Editing a minibinder against a Chryseobacterium DMP19 domain protein

The starting design is a 91-residue minibinder that sets four strands and their adjoining loops against helices and loops of its target, the DNA mimic protein DMP19 C-terminal domain-containing protein from Chryseobacterium.

Target sequence: MENIIDKTYSEAVKGLNEEILNNCDAWYEYVLSLPKTQQVVYTVALLNWQVENGGFHQYFFNSYGQFAYLTIKNLKLIGTPQRAELLDVATHLVNEEYLIEDTFRHLIFNRELSKIVDFDEILFNKLNDLDDKYYNMEDENILDFLEDYLNKQSKS

Starting design: MRFFIEIDDDPEALRRELEKFRDYLPESLHERFDEMLEEILEEVDEYEDEDFTLKAKVFDLESLDPPGIVVLVTRKGGGFKVNVKIFQPRR

Co-folded model of the target and the binder:
Amino acid sequence: MENIIDKTYSEAVKGLNEEILNNCDAWYEYVLSLPKTQQVVYTVALLNWQVENGGFHQYFFNSYGQFAYLTIKNLKLIGTPQRAELLDVATHLVNEEYLIEDTFRHLIFNRELSKIVDFDEILFNKLNDLDDKYYNMEDENILDFLEDYLNKQSKS
Amino acid sequence: MRFFIEIDDDPEALRRELEKFRDYLPESLHERFDEMLEEILEEVDEYEDEDFTLKAKVFDLESLDPPGIVVLVTRKGGGFKVNVKIFQPRR
């Protein structure tokens, strides 16, 4: 039986195809154009699945890391500011030069950040430490907060 | 998935520990994994008793969610410290 998060995610991705996914700007514009509940689920659930599978390093190694700044905002929106803070710290470790978001997104999408792609030891260890904080955080169960958010939106 | 392993100063023990990670990867990466493993062991042999840090990786970069492995092998003080991170395929 498919839960509300999975159903909403399925709705969010219905318009995605190979052509959009292979174009950084088209993909970003697609996500920005989603109804807000679908955008929240897409960004937040993707973060959670990536971090649970391979940590923050995996999230940024994959093109999903281009959505980091949007995901920080959406984590705050659903009431998980500590999750948002962890992602914010991770994002600034990766975007150490403070590149503007559009430039950062393209570098992530194209796998052009050598410290991510080549697993720079300092960054690798720092991101692993953040993973541990993410896994051990007992407050702000991300799936529970996401489900509560979706339920509230369906009742208003 | 992340592993941290400490191994005595024995290249064959290092081989045996690293070989275990082969099964975490899809079959399409196994030949490249085997090549990476042999390259690691060849470099370890070249360093003899010297301290070093090696980094090696195998990823299927043609995928949106590329599966793969990164291995950092550090020799310091007569043993190996091995950090492994594995990106498994989506279920």

The binder's Phe59, Val70, Leu72 and Phe87 lie over a patch formed by the target's Phe61, Phe119 and Phe124, with polar contacts around it. The binder loop between the second and third strands reaches the target's Trp27, Tyr64 and Arg111.

Every structure here is predicted, and every verdict on binding comes from those predictions, with nothing measured. Each candidate is compared with the baseline, meaning the best design so far. Edits always refer to binder residues.

1. Phe59Trp enlarges a second-strand ring that rests against the target's Phe61 and Phe119. By the model, this candidate is far less likely to bind. No reliable placement on the target emerges, so its contacts are unknown. Possibly the space beside those two target rings fits a phenyl group but not the bulkier indole.

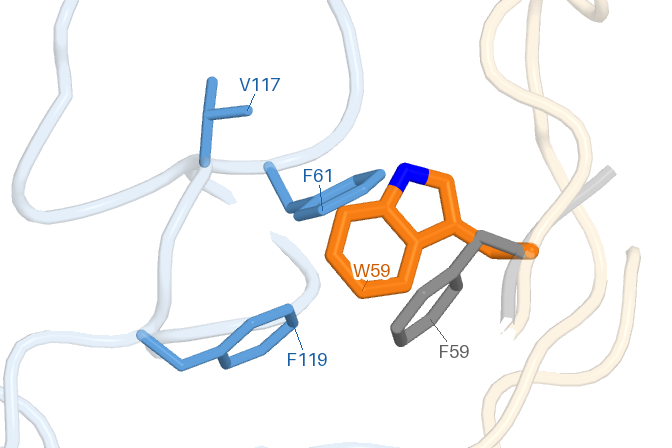
Phe59Trp beside target Phe61, Val117 and Phe119, with the old side chain in gray, the new one in orange and target residues in blue. The close-ups each come from a single predicted structure, whose polar contacts are dashed; some don't hold up in repeat predictions, and the text doesn't count them.

2. Lys57Gly removes a second-strand side chain that forms a salt bridge with target Asp118, hydrogen bonds to the backbone of Val117 and lies against Phe119. Predicted binding becomes far less likely, and the binder has no well-defined position. Glycine can replace none of these contacts, and its flexibility may also loosen the strand.

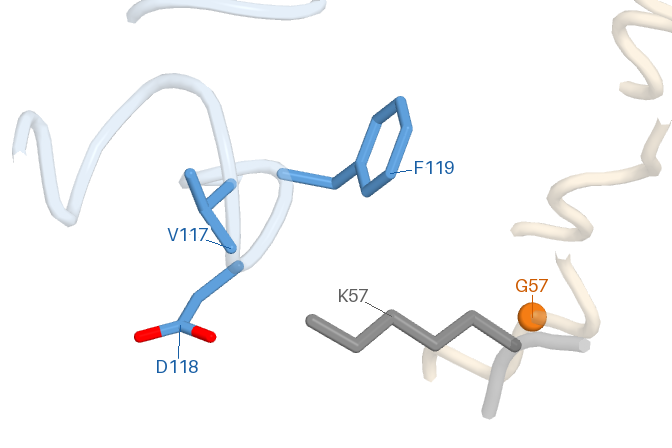
Lys57Gly with target Val117, Asp118 and Phe119.

3. Lys85Leu replaces a fourth-strand lysine that hydrogen bonds to the target's Gly54 backbone and Asn128, pairs with Asp131 and leans on Phe124. The model rates the candidate less likely to bind and cannot place it with confidence. Leucine offers hydrocarbon for the ring, but the polar partners probably need the lysine's charged tip.

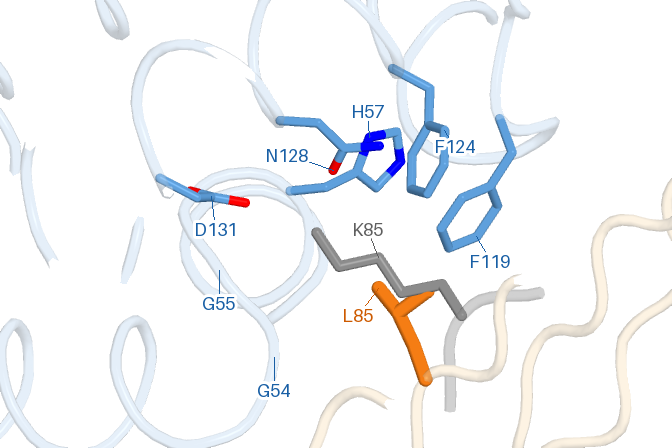
Lys85Leu among target residues including Gly54, Phe124, Asn128 and Asp131.

4. Lys57Arg puts a different positive group on the residue that meets target Val117, Asp118 and Phe119. The result is less likely to bind, by the model. Arginine makes the same hydrogen bond, salt bridge and packing contact, so the contacts do not explain the drop.

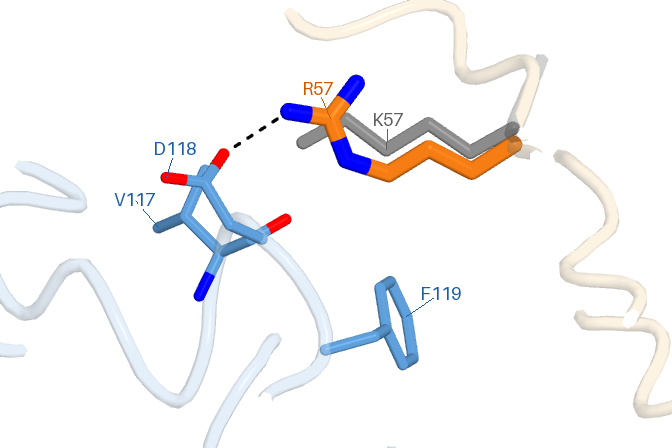
Lys57Arg next to target Val117, Asp118 and Phe119.

5. Asp65Met changes a loop residue that hydrogen bonds to the target's Gln50, Asn62 and Tyr64 and also sits against that tyrosine. Binding is far less likely in the prediction, which yields no trustworthy arrangement of the pair. A short carboxylate presumably suits these hydrogen bond donors better than a long, nonpolar thioether does.

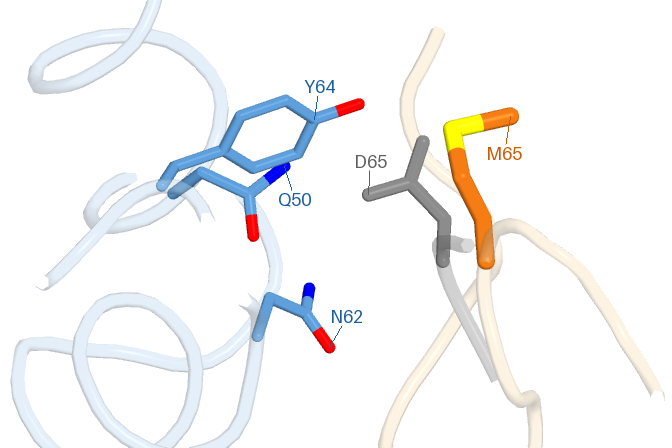
Asp65Met, overlaid on the earlier design's pose, with target Gln50, Asn62 and Tyr64.

6. Met1Asn alters the start of the first strand, where the binder makes a backbone-to-backbone hydrogen bond with target Asn53. The model finds this candidate far less likely to bind and leaves its position uncertain. Asparagine could in principle make the same backbone bond, so that contact does not account for the loss.

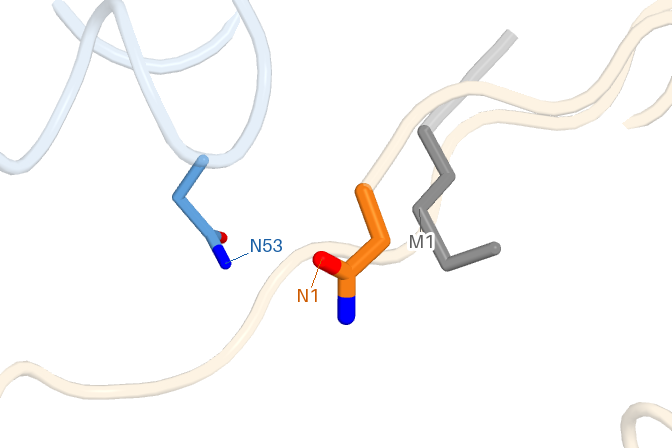
Met1Asn beside target Asn53.

7. Leu61Arg brings a charge to a loop position that nestles against target Phe61 and hydrogen bonds through its backbone to target Arg111. This version is far less likely to bind, by the model, and gives no dependable complex. A plausible reason is that it trades hydrophobic packing for a positive charge close to another arginine.

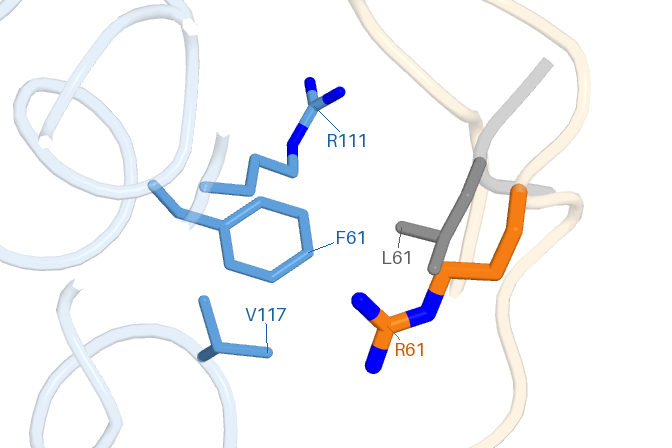
Leu61Arg with target Phe61, Arg111 and Val117.

8. Leu64Arg brings a charge to another leucine position in that loop, one that touches target Trp27 and Tyr64 and bonds through its backbone to Arg111. By the model, the candidate is more likely to bind, and it becomes the baseline. The arginine gives up target Tyr64 but keeps Trp27 and Arg111, and adds a salt bridge to Glu18, a hydrogen bond to Asn22 and packing against Leu21. Its stem seems to take over the leucine's hydrophobic role while its tip reaches new polar partners.

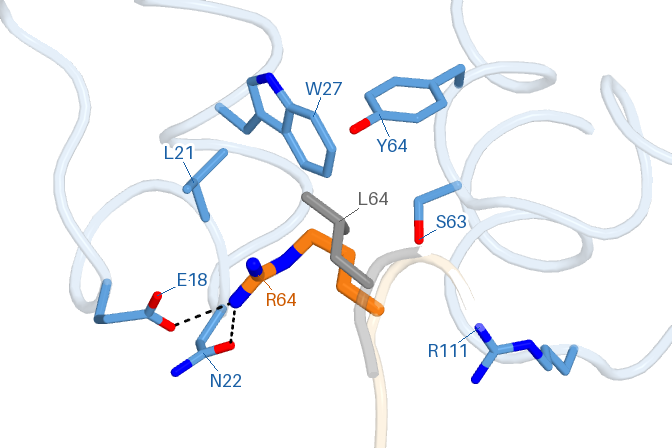
Leu64Arg among target residues including Glu18, Leu21, Asn22, Trp27, Tyr64 and Arg111.

9. Leu61Gln puts a neutral amide in place of the leucine that contacts target Phe61 and Arg111. Modelled binding is less likely than for the baseline. The glutamine holds no consistent contact with the target, although binder Asp65 now rests against target Asn62. Since an uncharged residue also falls short, lost hydrophobic packing probably matters here quite apart from charge.

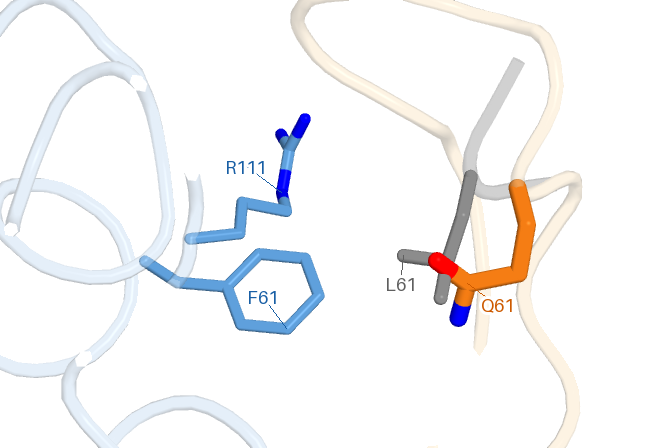
Leu61Gln near target Phe61 and Arg111.

10. Gln88Arg changes a loop residue just past the fourth strand, whose backbone hydrogen bonds to target Asn53. The model judges this candidate more likely to bind, so the edit joins Leu64Arg in the baseline. The arginine shows only the same backbone bond, which leaves the gain unexplained by contacts. Extra positive charge may suit this acidic target, but that is a guess.

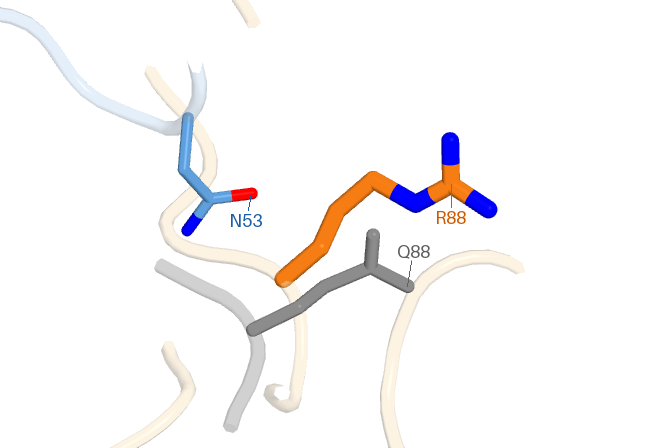
Gln88Arg beside target Asn53.

11. Arg64Asp reverses the charge of the loop residue that engages target Glu18, Leu21, Asn22, Trp27 and Arg111. The candidate comes out less likely to bind in the model. Aspartate only grazes target Asn62 and Arg111. Binder Leu61 and Ser63 also lose their backbone bonds to target Arg111, and binder Asp65 comes off target Tyr64. A short acid cannot pair with Glu18, and losing that anchor appears to unsettle the loop.

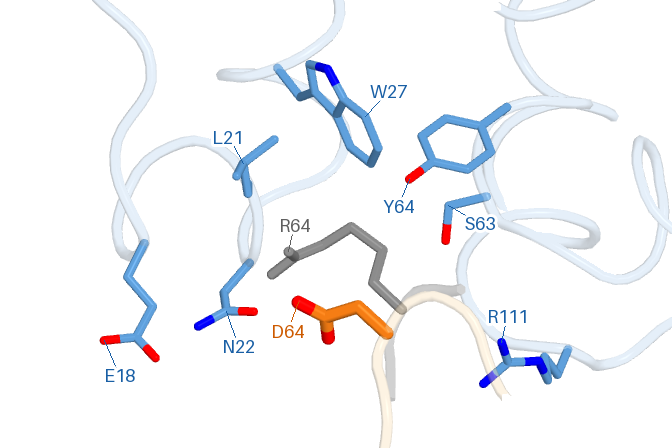
Arg64Asp with target residues including Glu18, Asn22, Trp27, Tyr64 and Arg111.

12. Arg64Met substitutes a long, neutral chain for the same arginine, which packs against target Leu21 and Trp27 and bonds to Glu18 and Asn22. By the model, it is less likely to bind. Methionine lies against target Leu21, Trp27 and Tyr64 but makes none of the arginine's polar contacts, and binder Ser63 loses its backbone bond to target Arg111. This suggests that arginine's advantage comes from its charged tip more than from length alone.

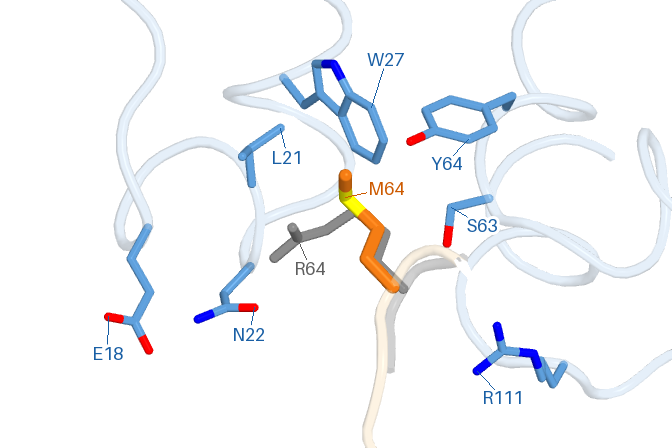
Arg64Met with target residues including Glu18, Leu21, Asn22, Trp27 and Tyr64.

13. Leu61Gly strips the side chain from the loop residue that sits on target Phe61 and bonds through its backbone to target Arg111. The prediction makes binding less likely. Glycine keeps no lasting contact, not even the backbone bond. The leucine's packing probably helps hold the main chain where that bond can form.

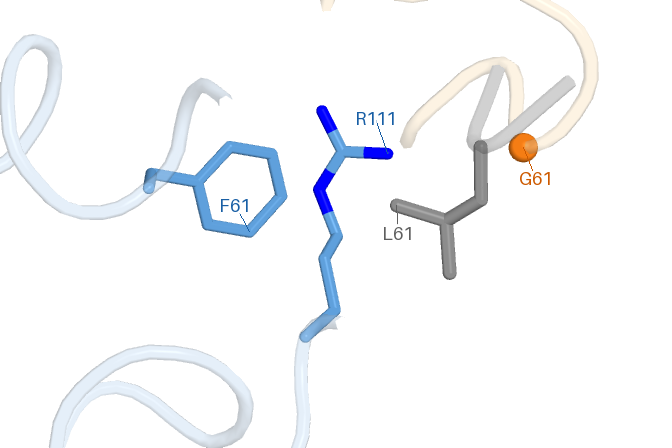
Leu61Gly near target Phe61 and Arg111.

14. Lys85Gly removes the side chain that spans target Gly54, Phe124, Asn128 and Asp131. This candidate is far less likely to bind, according to the model. Glycine has no stable hold on the target, and binder Phe87 loses its contact with target Gly54. New hydrogen bonds from binder Arg2 to target Asn128 and from binder Asp65 to target Tyr64 apparently cannot make up for the lysine's network.

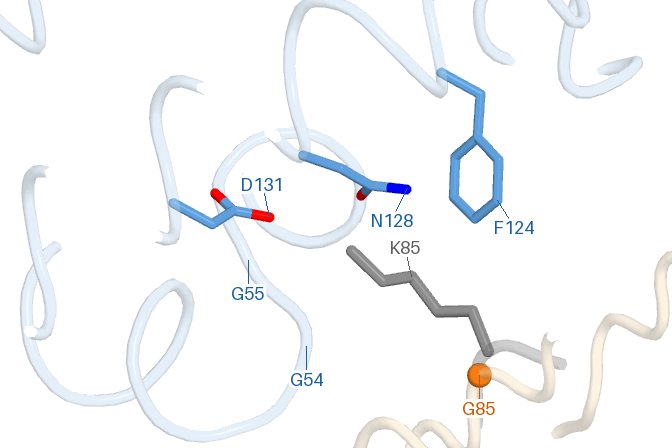
Lys85Gly with target Gly54, Gly55, Phe124, Asn128 and Asp131.

15. Leu72Phe places a ring on the third strand, where leucine touches target Glu121 and Phe124. The model makes this candidate more likely to bind, and it becomes the baseline, with both earlier arginine edits retained. Phenylalanine keeps those contacts and also reaches target Phe119. The larger, flat side chain likely covers the aromatic patch more fully.

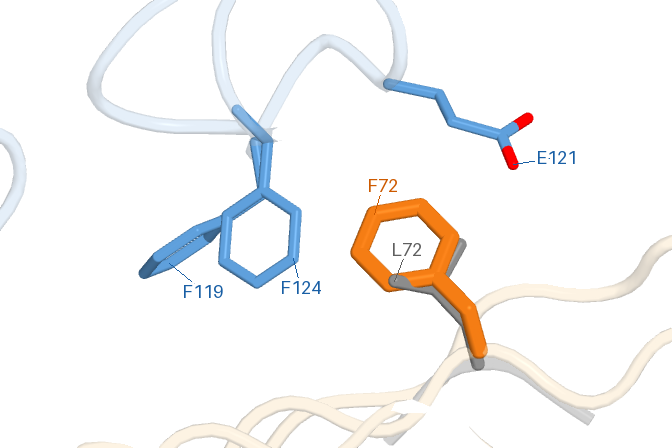
Leu72Phe against target Phe119, Glu121 and Phe124.

16. Lys85Tyr offers a ring and a hydroxyl in place of the lysine that contacts target Gly54, Phe124, Asn128 and Asp131. Binding is far less likely, by the model. Tyrosine retains only the packing against Phe124. Binder Val70 comes off target Phe124, binder Phe87 comes off target Gly54, and binder Arg88 loses a side-chain hydrogen bond that it makes to target Asn53 in the baseline. Binder Arg64 gains a bond to the target's Leu21 backbone and binder Arg90 meets target Trp49, but these seem a poor exchange for the lysine's polar contacts.

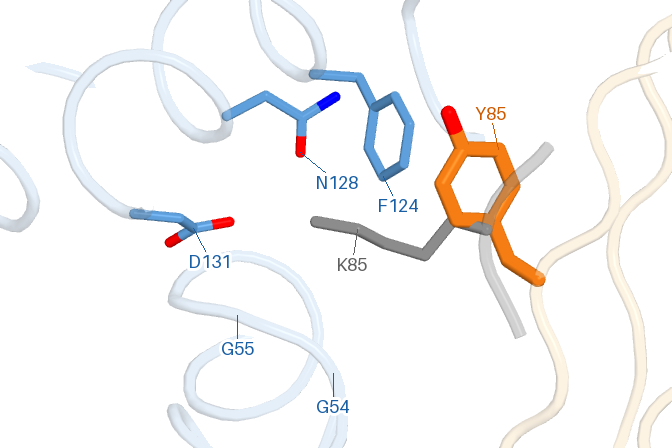
Lys85Tyr beside target Gly54, Gly55, Phe124, Asn128 and Asp131.

17. Lys85Ile puts a branched, strand-favoring residue where lysine lies on target Phe124 and bonds to Gly54, Asn128 and Asp131. The model finds the candidate far less likely to bind. Isoleucine touches only Phe124. Binder Arg2 trades its packing against target Asn128 for a hydrogen bond and pairs with Asp131, while binder Arg64 leaves target Glu18 and Asn22 and bonds to the Phe109 backbone. As with the other replacements, the missing ammonium group is the likeliest cause.

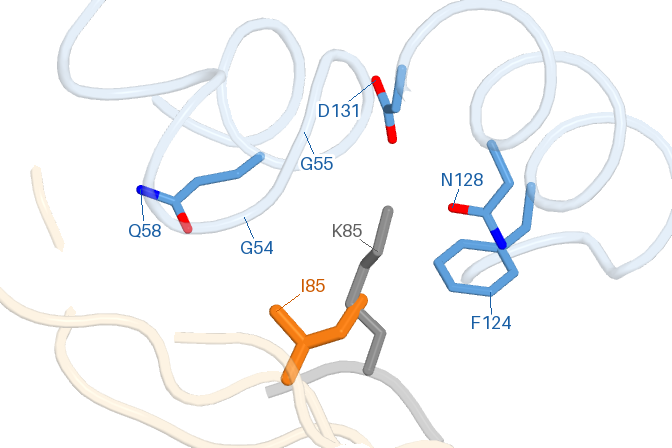
Lys85Ile among target residues including Gly54, Gln58, Phe124, Asn128 and Asp131.

The best design overall is candidate 15, which carries Leu64Arg/Leu72Phe/Gln88Arg. By the model it is far more likely to bind than the starting design, and its interface is predicted with confidence.

Final design: MRFFIEIDDDPEALRRELEKFRDYLPESLHERFDEMLEEILEEVDEYEDEDFTLKAKVFDLESRDPPGIVVFVTRKGGGFKVNVKIFRPRR

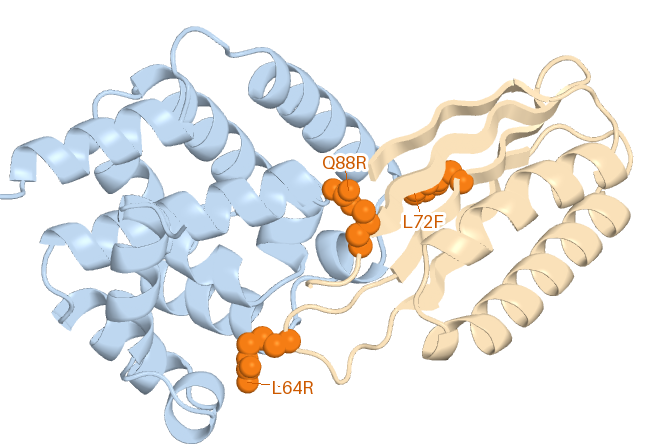
The whole final complex, with the target in pale blue, the binder in pale orange and the Leu64Arg/Leu72Phe/Gln88Arg side chains as orange spheres.

For this target, the predictions favor a fitted hydrophobic cover over its Phe61, Phe119 and Phe124. On the binder, that means phenylalanine at 59 and 72 and leucine at 61. Binder Pro66, Val70 and Phe87 complete the cover, though no edit tests them. Added bulk depends on the site, since phenylalanine improves on leucine at 72 while tryptophan at 59 is strongly disfavored.

Around that patch, the predictions favor specific polar side chains on the binder: lysine at 85 for target Gly54, Asn128 and Asp131, lysine at 57 for target Asp118, aspartate at 65 near target Asn62 and Tyr64, and arginine at 64 to reach target Glu18 and Asn22. They also prefer arginine to glutamine at 88 and methionine to asparagine at 1, both beside target Asn53, for less clear reasons. The binder changes they advise against are glycine or polar residues at 61, methionine at 65, and loss of the positive charge at 57, 64 or 85. At 57, even arginine falls short of lysine.